# Designing a minibinder for a putative restriction endonuclease domain

The target, a putative restriction endonuclease domain-containing protein from Chloroflexota: MSQLQKKPEPLMAYPYHLPDKPVPNGPYISYEEFFDWADEDTLAEWVDGRIHLGSPASWQHQQIAGLLYEVLTTYSRLFDLGVVLQNPFQMKLGGQRGSGREPDVMFLSKLHQARLENGLVRGPADLVIEITSPESEWRDRYIKFQEYAIGGVPEYWLVDPGQQQAEFYRLDDQGHYHSQPLDAENRYTSQVLPGFWLKPAWLWLQPLPDAQDILKLVGGETFAVYQNRPPRSDL

The starting binder, a 72-residue minibinder: SEEEKEKEKDLEELKKLMDLYMKGEFKEALKEFLEMMKEKGYNVDELAKKVDDGDYPEVALAMVKEMEKLEQ

The predicted pose of the binder on its target:
């Protein structure tokens, strides 16, 4: 009874997310030095010359991020809107406070495909989604909010599974984020993904809804046609 | 320590101001931030002018930087 009552160390106590190479040090590490040091398996972000090591996501965090990635990727393909990316994949923002972040999910419209490079998005994605964790909740809420506004991210979703809250922000032409209310049916409708909507309450269901069920609602007839197409002939 | 307690108090106050800012009370939150900084001896004249001119993002960035300093 009394033994081992300590909280199990979360996965972040194990060094499997630490890089194999020594972390660069010094008063200011350039983004280029950081990017050359970090490979595609490295959980790390760069903020104004400093490196911040990441932690593995919880199971719930991964499930919500995975659902959003699957739904948005299929929706974007259905309507030929652009590409959806998930961590680990860098977004490099300039501005007064330069950063290299790894958002949980990003969407980059066809209009801005030139920003997509091998290994990073250079400049703002059109949509960023961050799913908060207990250990970094205020940073995701306050610091990234302002970083993404200054960096020019037009649409930002802040998803908090712990509080069962999702906040949706749109950037105006003066660089201010405005919180977007849900409509009378408790839906949020995206600006940068034309026609896409969701009910935030879906993200708190256990089990989470299947992506196909969501796509039947938001993709309508276009998704029904997509589902019935034959497999590609080169499979 | 006494220094850590003061930093924690200041960080909690800045979190409240950032919540106010995120609700859309931009000017009110930033003016309160600048009063806090003025009381600590900072020269806030240029940032105060930016608030008066509606240039909120640069001042909000300064608030975020102060939150990071307090965390060290």
């Amino acid at each position: 009874m009394s033994q081992l009552q300590k909280k199990p160390e979360p996965l972040m106590a194990y060094p499997y997310h630490l890089p194999d190479k020594p972390v660069p040090n010094g008063p200011y590490i350039s983004y280029e030095e950081f990017f050359d040091w970090a490979d595609e398996d490295t959980l790390a972000e760069w903020v104004d010359g400093r490196i911040h090591l990441g932690s593995p996501a919880s199971w719930q965090h991964q499930q919500i991020a995975g659902l959003l990635y699957e739904v948005l990727t299929t929706y974007s393909r259905l309507f030929d809107l652009g590409v959806v990316l998930q961590n680990p994949f860098q977004m490099k923002l300039g501005g007064q406070r330069g950063s290299g972040r790894e958002p949980d999910v990003m969407f980059l419209s066809k209009l801005h495909q030139a920003r997509l490079e091998n290994g990073l998005v250079r400049g703002p994605a059109d949509l960023v989604i961050e799913i908060t964790s207990p250990e970094s909740e205020w940073r995701d809420r306050y610091i990234k909010f302002q970083e993404y506004a200054i960096g020019g991210v037009p649409e930002y979703w802040l998803v908090d599974p712990g509080q069962q809250q999702a906040e949706f922000y749109r950037l105006d032409d003066q660089g201010h984020y405005h919180s977007q209310p849900l409509d009378a049916e408790n839906r949020y409708t995206s600006q940068v993904l034309p026609g896409f909507w969701l009910k935030p309450a879906w993200l708190w269901l256990q089990p989470l809804p299947d992506a196909q069920d969501i796509l039947k609602l938001v993709g309508g007839e276009t998704f029904a046609v997509y589902q019935n197409r034959p497999p590609r002939s080169d499979l | 320590s006494e220094e850590e307690k003061e930093k924690e108090k200041d960080l909690e106050e800045l979190k409240k101001l950032m919540d106010l800012y995120m609700k859309g009370e931009f000017k009110e939150a930033l003016k309160e931030f600048l009063e806090m900084m003025k009381e600590k001896g900072y020269n806030v004249d240029e940032l105060a002018k930016k608030v008066d001119d509606g240039d909120y993002p640069e001042v909000a960035l300064a608030m975020v930087k102060e939150m990071e300093k307090l965390e060290q």

The site centres on a target helix bearing Trp138, Arg139, Arg141, Tyr142, Ile143, Phe145, Gln146 and Ile150, beside a strand carrying His176 and His178. The binder meets it mainly through helices 1 and 4.

All structures and binding effects here are computer predictions, not laboratory measurements. Each trial alters the parent, meaning the best design so far, and is compared with it.

## Trial 1: E66K

Binder Glu66, in helix 4, has no steady contact with the target. What does reversing its charge do?

Result: Predicted affinity increases, and this variant becomes the parent. Lys66 makes no steady contact either, so the interface offers no explanation. A more favorable overall charge is one possibility.

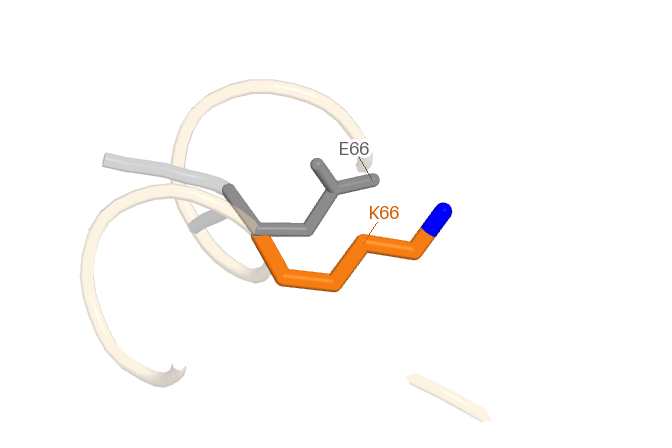
E66K, with no target residue close enough to draw; close-ups show old side chains in gray, new ones in orange and target residues in blue. The close-ups each come from a single predicted structure, whose polar contacts are dashed; only those that persist from model to model count as bonds in the text.

## Trial 2: M22L

Binder Met22, in helix 1, rests against target Arg141, Tyr142 and Phe145. How does leucine fare there?

Result: Predicted binding is greatly reduced, so Met22 stays. Leu22 keeps those partners and adds a backbone hydrogen bond with target Tyr169. However, binder Lys15 loses its packing with Tyr142, Met18 with Phe145, and Pro57 its hydrogen bond to Gln146. A branched side chain probably fits less well than flexible methionine, unsettling the surrounding interface.

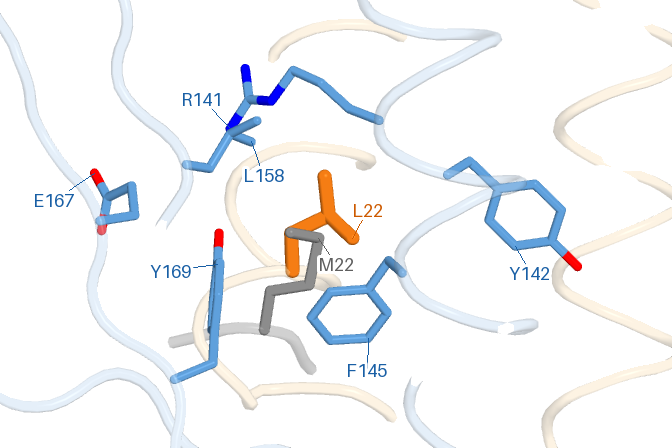
M22L, with target Arg141, Tyr142, Phe145 and Tyr169.

## Trial 3: M18Y

Binder Met18, in helix 1, lies against target Tyr142 and Phe145. What happens when it becomes tyrosine?

Result: The change is predicted to diminish binding sharply and is dropped. Tyr18 touches both rings and hydrogen-bonds to target Gln146 and the Tyr142 backbone, while binder Lys15 gains a backbone hydrogen bond with Tyr142. These additions do not explain the loss, though a rigid ring may be awkward to accommodate.

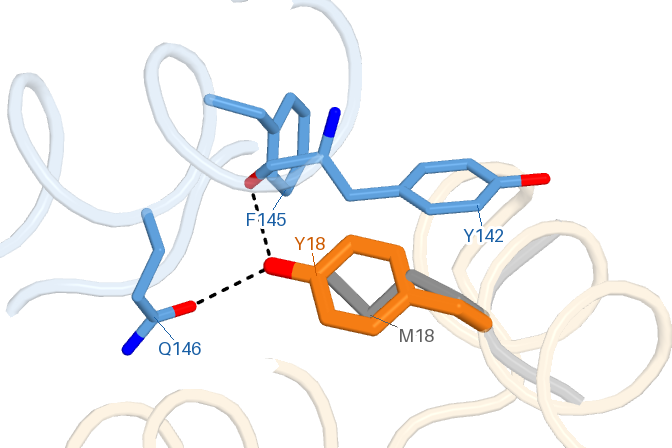
M18Y, with target Tyr142, Phe145 and Gln146.

## Trial 4: D55Q

Binder Asp55 sits in a loop, without lasting target contact. Does neutral glutamine make a difference?

Result: Predicted binding is essentially unchanged, and the parent keeps Asp55. Gln55 also stays clear of the target, which probably makes this charge unimportant.

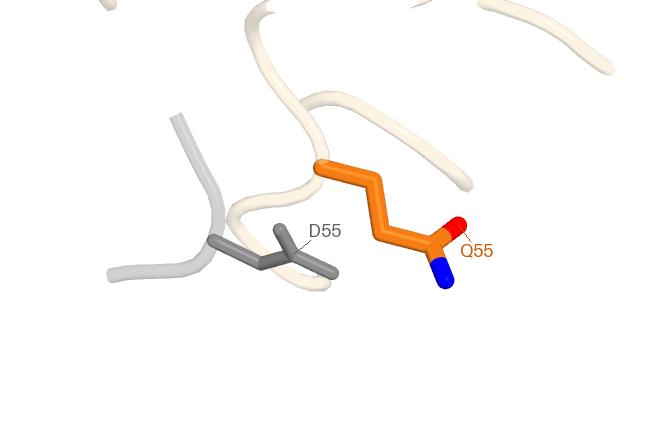
D55Q, with no target residue close enough to draw.

## Trial 5: M18L and M22Y

Binder Met18 and Met22 both touch target Tyr142 and Phe145, and Met22 also reaches Arg141. What follows from placing leucine at 18 and tyrosine at 22?

Result: Predicted affinity decreases steeply, and neither change is kept. The binder has no reliable placement, so new contacts cannot be read. The pair may fit the aromatic patch poorly, but their effects cannot be separated.

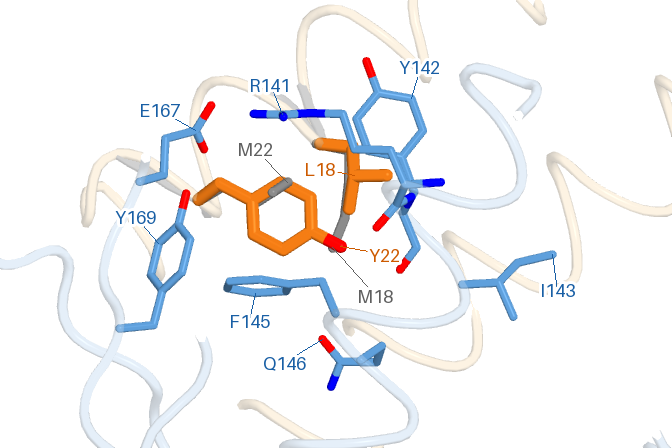
M18L and M22Y overlaid on the parent's pose, with target Arg141, Tyr142, Phe145 and Gln146.

## Trial 6: Y21W

Binder Tyr21, in helix 1, leans on target Phe145. What is the effect of a larger aromatic ring?

Result: Tryptophan is predicted to diminish binding greatly, so Tyr21 remains. How the variant docks is uncertain. Its bulkier ring may not fit beside Phe145.

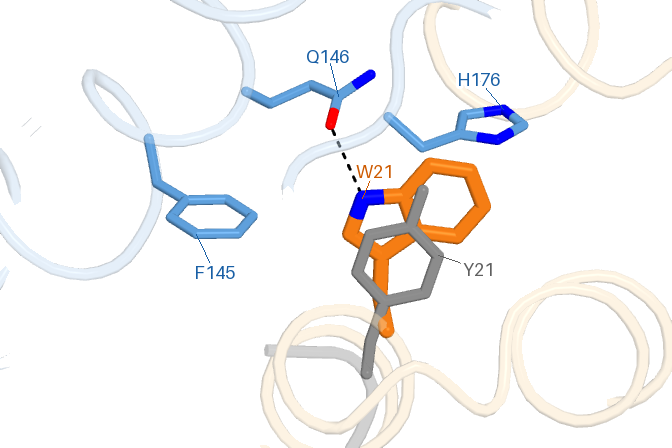
Y21W, with target Phe145, Gln146 and His176.

## Trial 7: M22E

Binder Met22 contacts positively charged Arg141 as well as Tyr142 and Phe145 on the target. How does glutamate do here?

Result: Predicted binding is much reduced, with no dependable pose, and the change is discarded. Glutamate could in principle pair with arginine, but burying its charge against aromatic rings is probably costly. Together with M22L, this suggests that both shape and hydrophobicity matter.

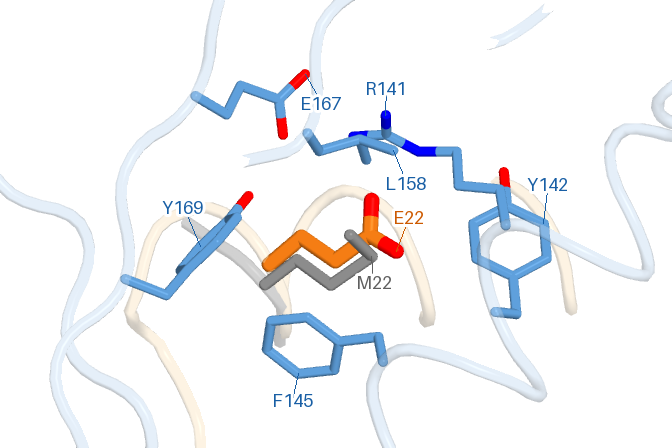
M22E overlaid on the parent's pose, with target Arg141, Tyr142 and Phe145.

## Trial 8: D19Y and Y56N

Binder Asp19, in helix 1, forms a salt bridge with target Arg141 and both hydrogen-bonds to and touches Tyr142. Binder Tyr56, in helix 4, meets target His176. What if they become tyrosine and asparagine, respectively?

Result: There is a large decrease in predicted affinity, and the parent stands. No trustworthy complex emerges. Removing the charge at 19, the ring at 56, or both could be responsible.

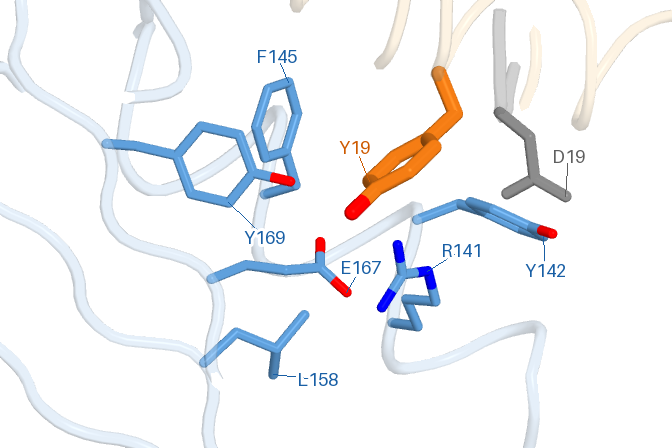
D19Y overlaid on the parent's pose, with target Arg141, Tyr142 and Phe145.

## Trial 9: K65D and E68D

In binder helix 4, Lys65 has no steady target contact, while Glu68 touches target Ile143. What does aspartate at both positions do?

Result: The pair is predicted to boost binding, and both changes enter the parent. Each aspartate forms a salt bridge with target Arg97. Asp68 also pairs with Arg139 and still touches Ile143, and binder Leu61 reaches target Gln96. Added negative charge plausibly suits these arginines, though neither change can be credited alone.

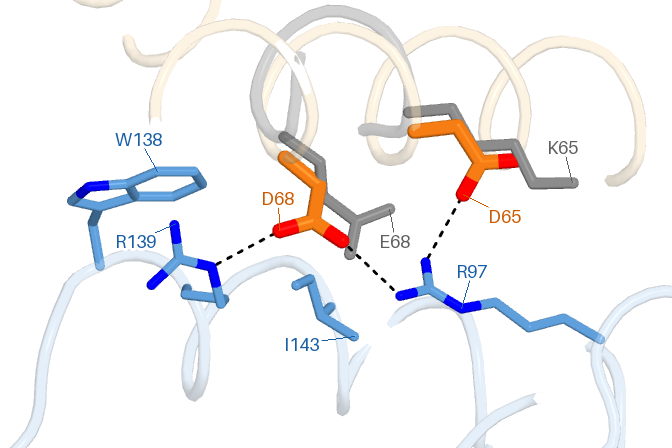
K65D and E68D, with target Arg97, Arg139 and Ile143.

## Trial 10: P57I

Binder Pro57, in helix 4, has a backbone hydrogen bond with target Gln146 and nestles against Ile150, Gly175 and His176. How does isoleucine compare?

Result: Predicted affinity decreases markedly, so Pro57 is retained. The binder shifts, and Ile57 touches Ile150 and His176 without the hydrogen bond. Binder Met18, Ala60 and Asp65 lose contacts, while new ones form elsewhere, including with target Leu4. Proline's compact ring probably helps seat this end of the helix.

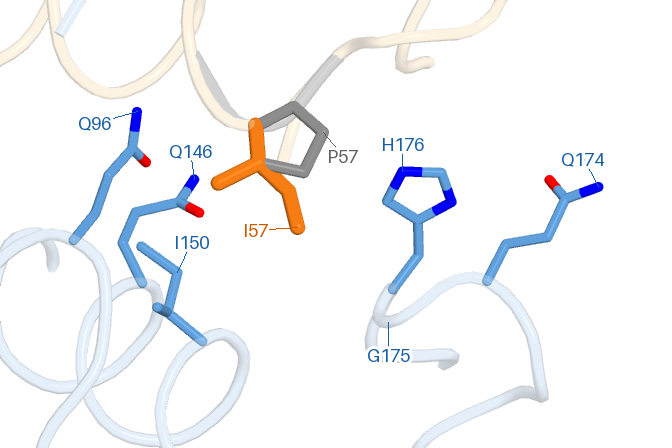
P57I, with the parent overlaid on the new pose and target Gln146, Ile150, Gly175 and His176.

## Trial 11: E58L and D68Y

In helix 4, binder Glu58 touches target Gln96, and Asp68 pairs with target Arg97 and Arg139 while contacting Ile143. What comes of leucine at 58 and tyrosine at 68?

Result: Predicted binding is strongly reduced, and both changes are set aside. In a shifted pose, Leu58 only grazes target Ala13, Tyr14 and Ile150, and Tyr68 lies against Arg139. The salt bridges from binder positions 65 and 68 disappear. Lost charge pairing is a plausible cause, but either change could contribute.

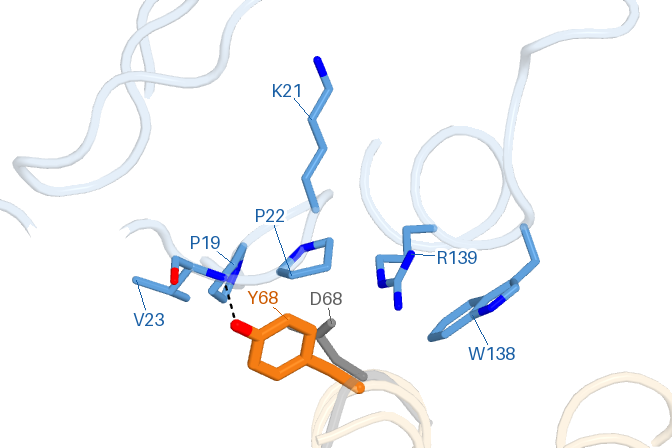
D68Y, with the parent overlaid on the new pose and target Trp138 and Arg139.

## Trial 12: L11I

Binder Leu11, in helix 1, sits against target Trp138. Does its isomer isoleucine behave differently?

Result: Predicted binding is improved, and Ile11 joins the parent. It still touches Trp138, perhaps with a better fit. The contacts leave the gain unexplained, since binder Leu61 loses target Gln96 and both Asp65 and Asp68 lose Arg97. The Arg97 bridges therefore seem dispensable.

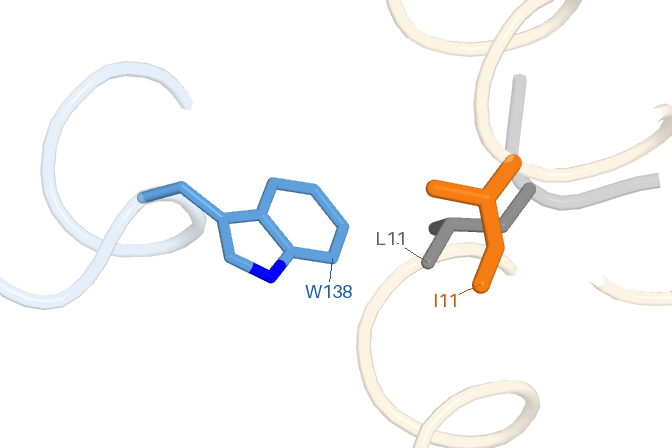
L11I, with target Trp138.

## Trial 13: L30G

Binder Leu30, in helix 2, has no persistent target contact. What does removing its side chain do?

Result: Predicted affinity stays about the same, and Leu30 is kept. Gly30 makes no steady contact either. Binder Met18, Tyr56 and Leu61 lose their packing with target Phe145, His176 and Gln146, respectively, apparently at little cost.

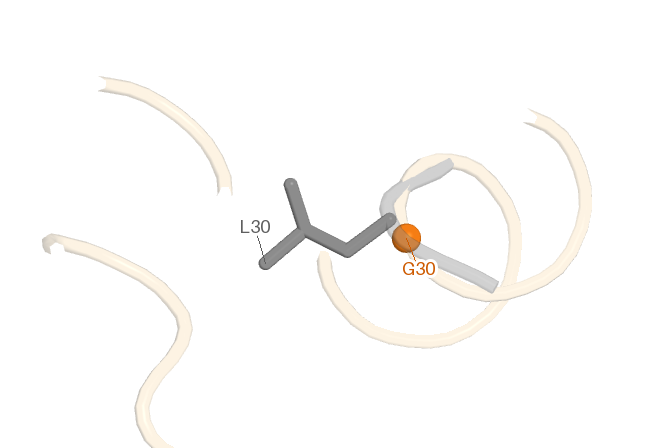
L30G, with no target residue close enough to draw.

## Trial 14: M18L and M22N

Binder Met18 and Met22 still cover target Tyr142 and Phe145, with Met22 also against Arg141. How do leucine at 18 and asparagine at 22 perform?

Result: Together they are predicted to diminish binding severely, and the methionines stay. The variant's position on the target is unresolved. Short, polar asparagine probably covers the rings poorly, although Leu18 may share responsibility.

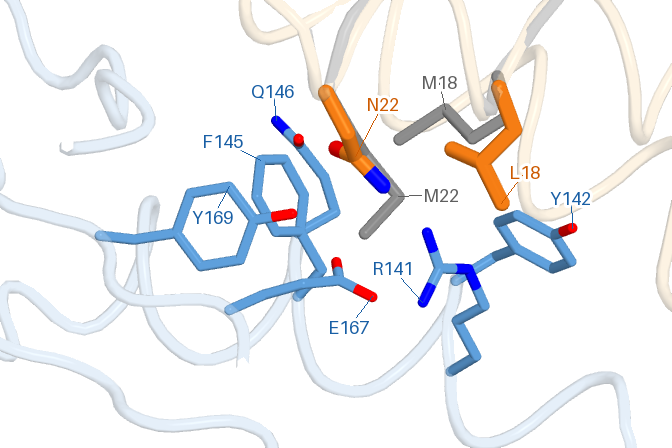
M18L and M22N overlaid on the parent's pose, with target Arg141, Tyr142 and Phe145.

## Trial 15: L70D

Binder Leu70, in helix 4, has no stable contact with the target. What happens with aspartate?

Result: Predicted affinity decreases, so Leu70 remains. Asp70 is also out of steady contact, and binder Leu61 loses its packing with target Gln146. The cause is unclear, but aspartate may weaken the helix or its packing within the binder.

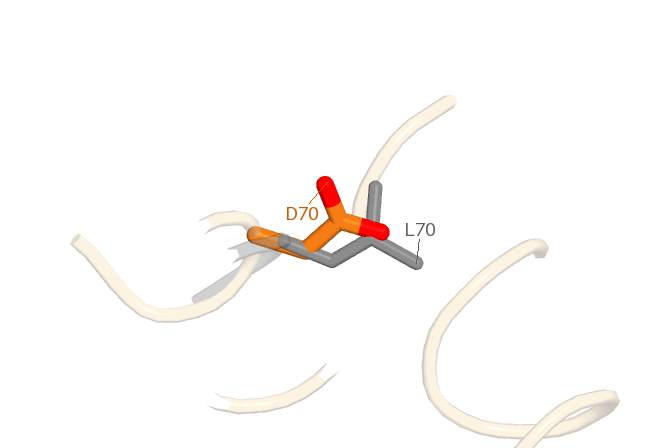
L70D, with no target residue close enough to draw.

## The final design

The best design comes from trial 12 and carries L11I, K65D, E66K and E68D. Its predicted binding is greatly improved over the start, and its interface is modelled with confidence. Binder Asp68 forms salt bridges with target Arg50 and Arg139.

Final sequence: SEEEKEKEKDIEELKKLMDLYMKGEFKEALKEFLEMMKEKGYNVDELAKKVDDGDYPEVALAMVDKMDKLEQ

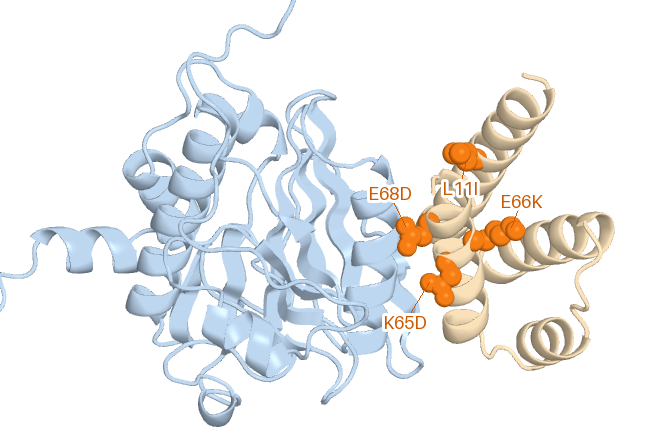
The final complex, with the target in pale blue, the binder in pale orange and side chains that differ from the start as orange spheres.

## What this target wants

The predictions favor closely fitting side chains along the target's aromatic helix. On the binder, this means isoleucine at 11 against Trp138, flexible methionines at 18 and 22 against Tyr142 and Phe145, and tyrosine at 21 beside Phe145. Proline is preferred at 57, next to target Gln146 and His176. Binder Lys15, Phe26, Ala60, Leu61, Val64 and Met67 add packing, but no alternatives are tried there.

Acidic binder residues appear to suit the flanking target arginines, with Asp19 at Arg141 and Asp68 and Glu71 at Arg139. Evidence for positions 19, 65 and 68, and for Tyr56, comes only from paired changes, and Glu71 is never varied. Away from direct contact, the predictions favor lysine over glutamate at 66 and leucine over aspartate at 70.

They argue against larger rings at 18 and 21, branched or polar replacements at 22, and isoleucine at 57. Extra hydrogen bonds alone are no sign of higher predicted affinity.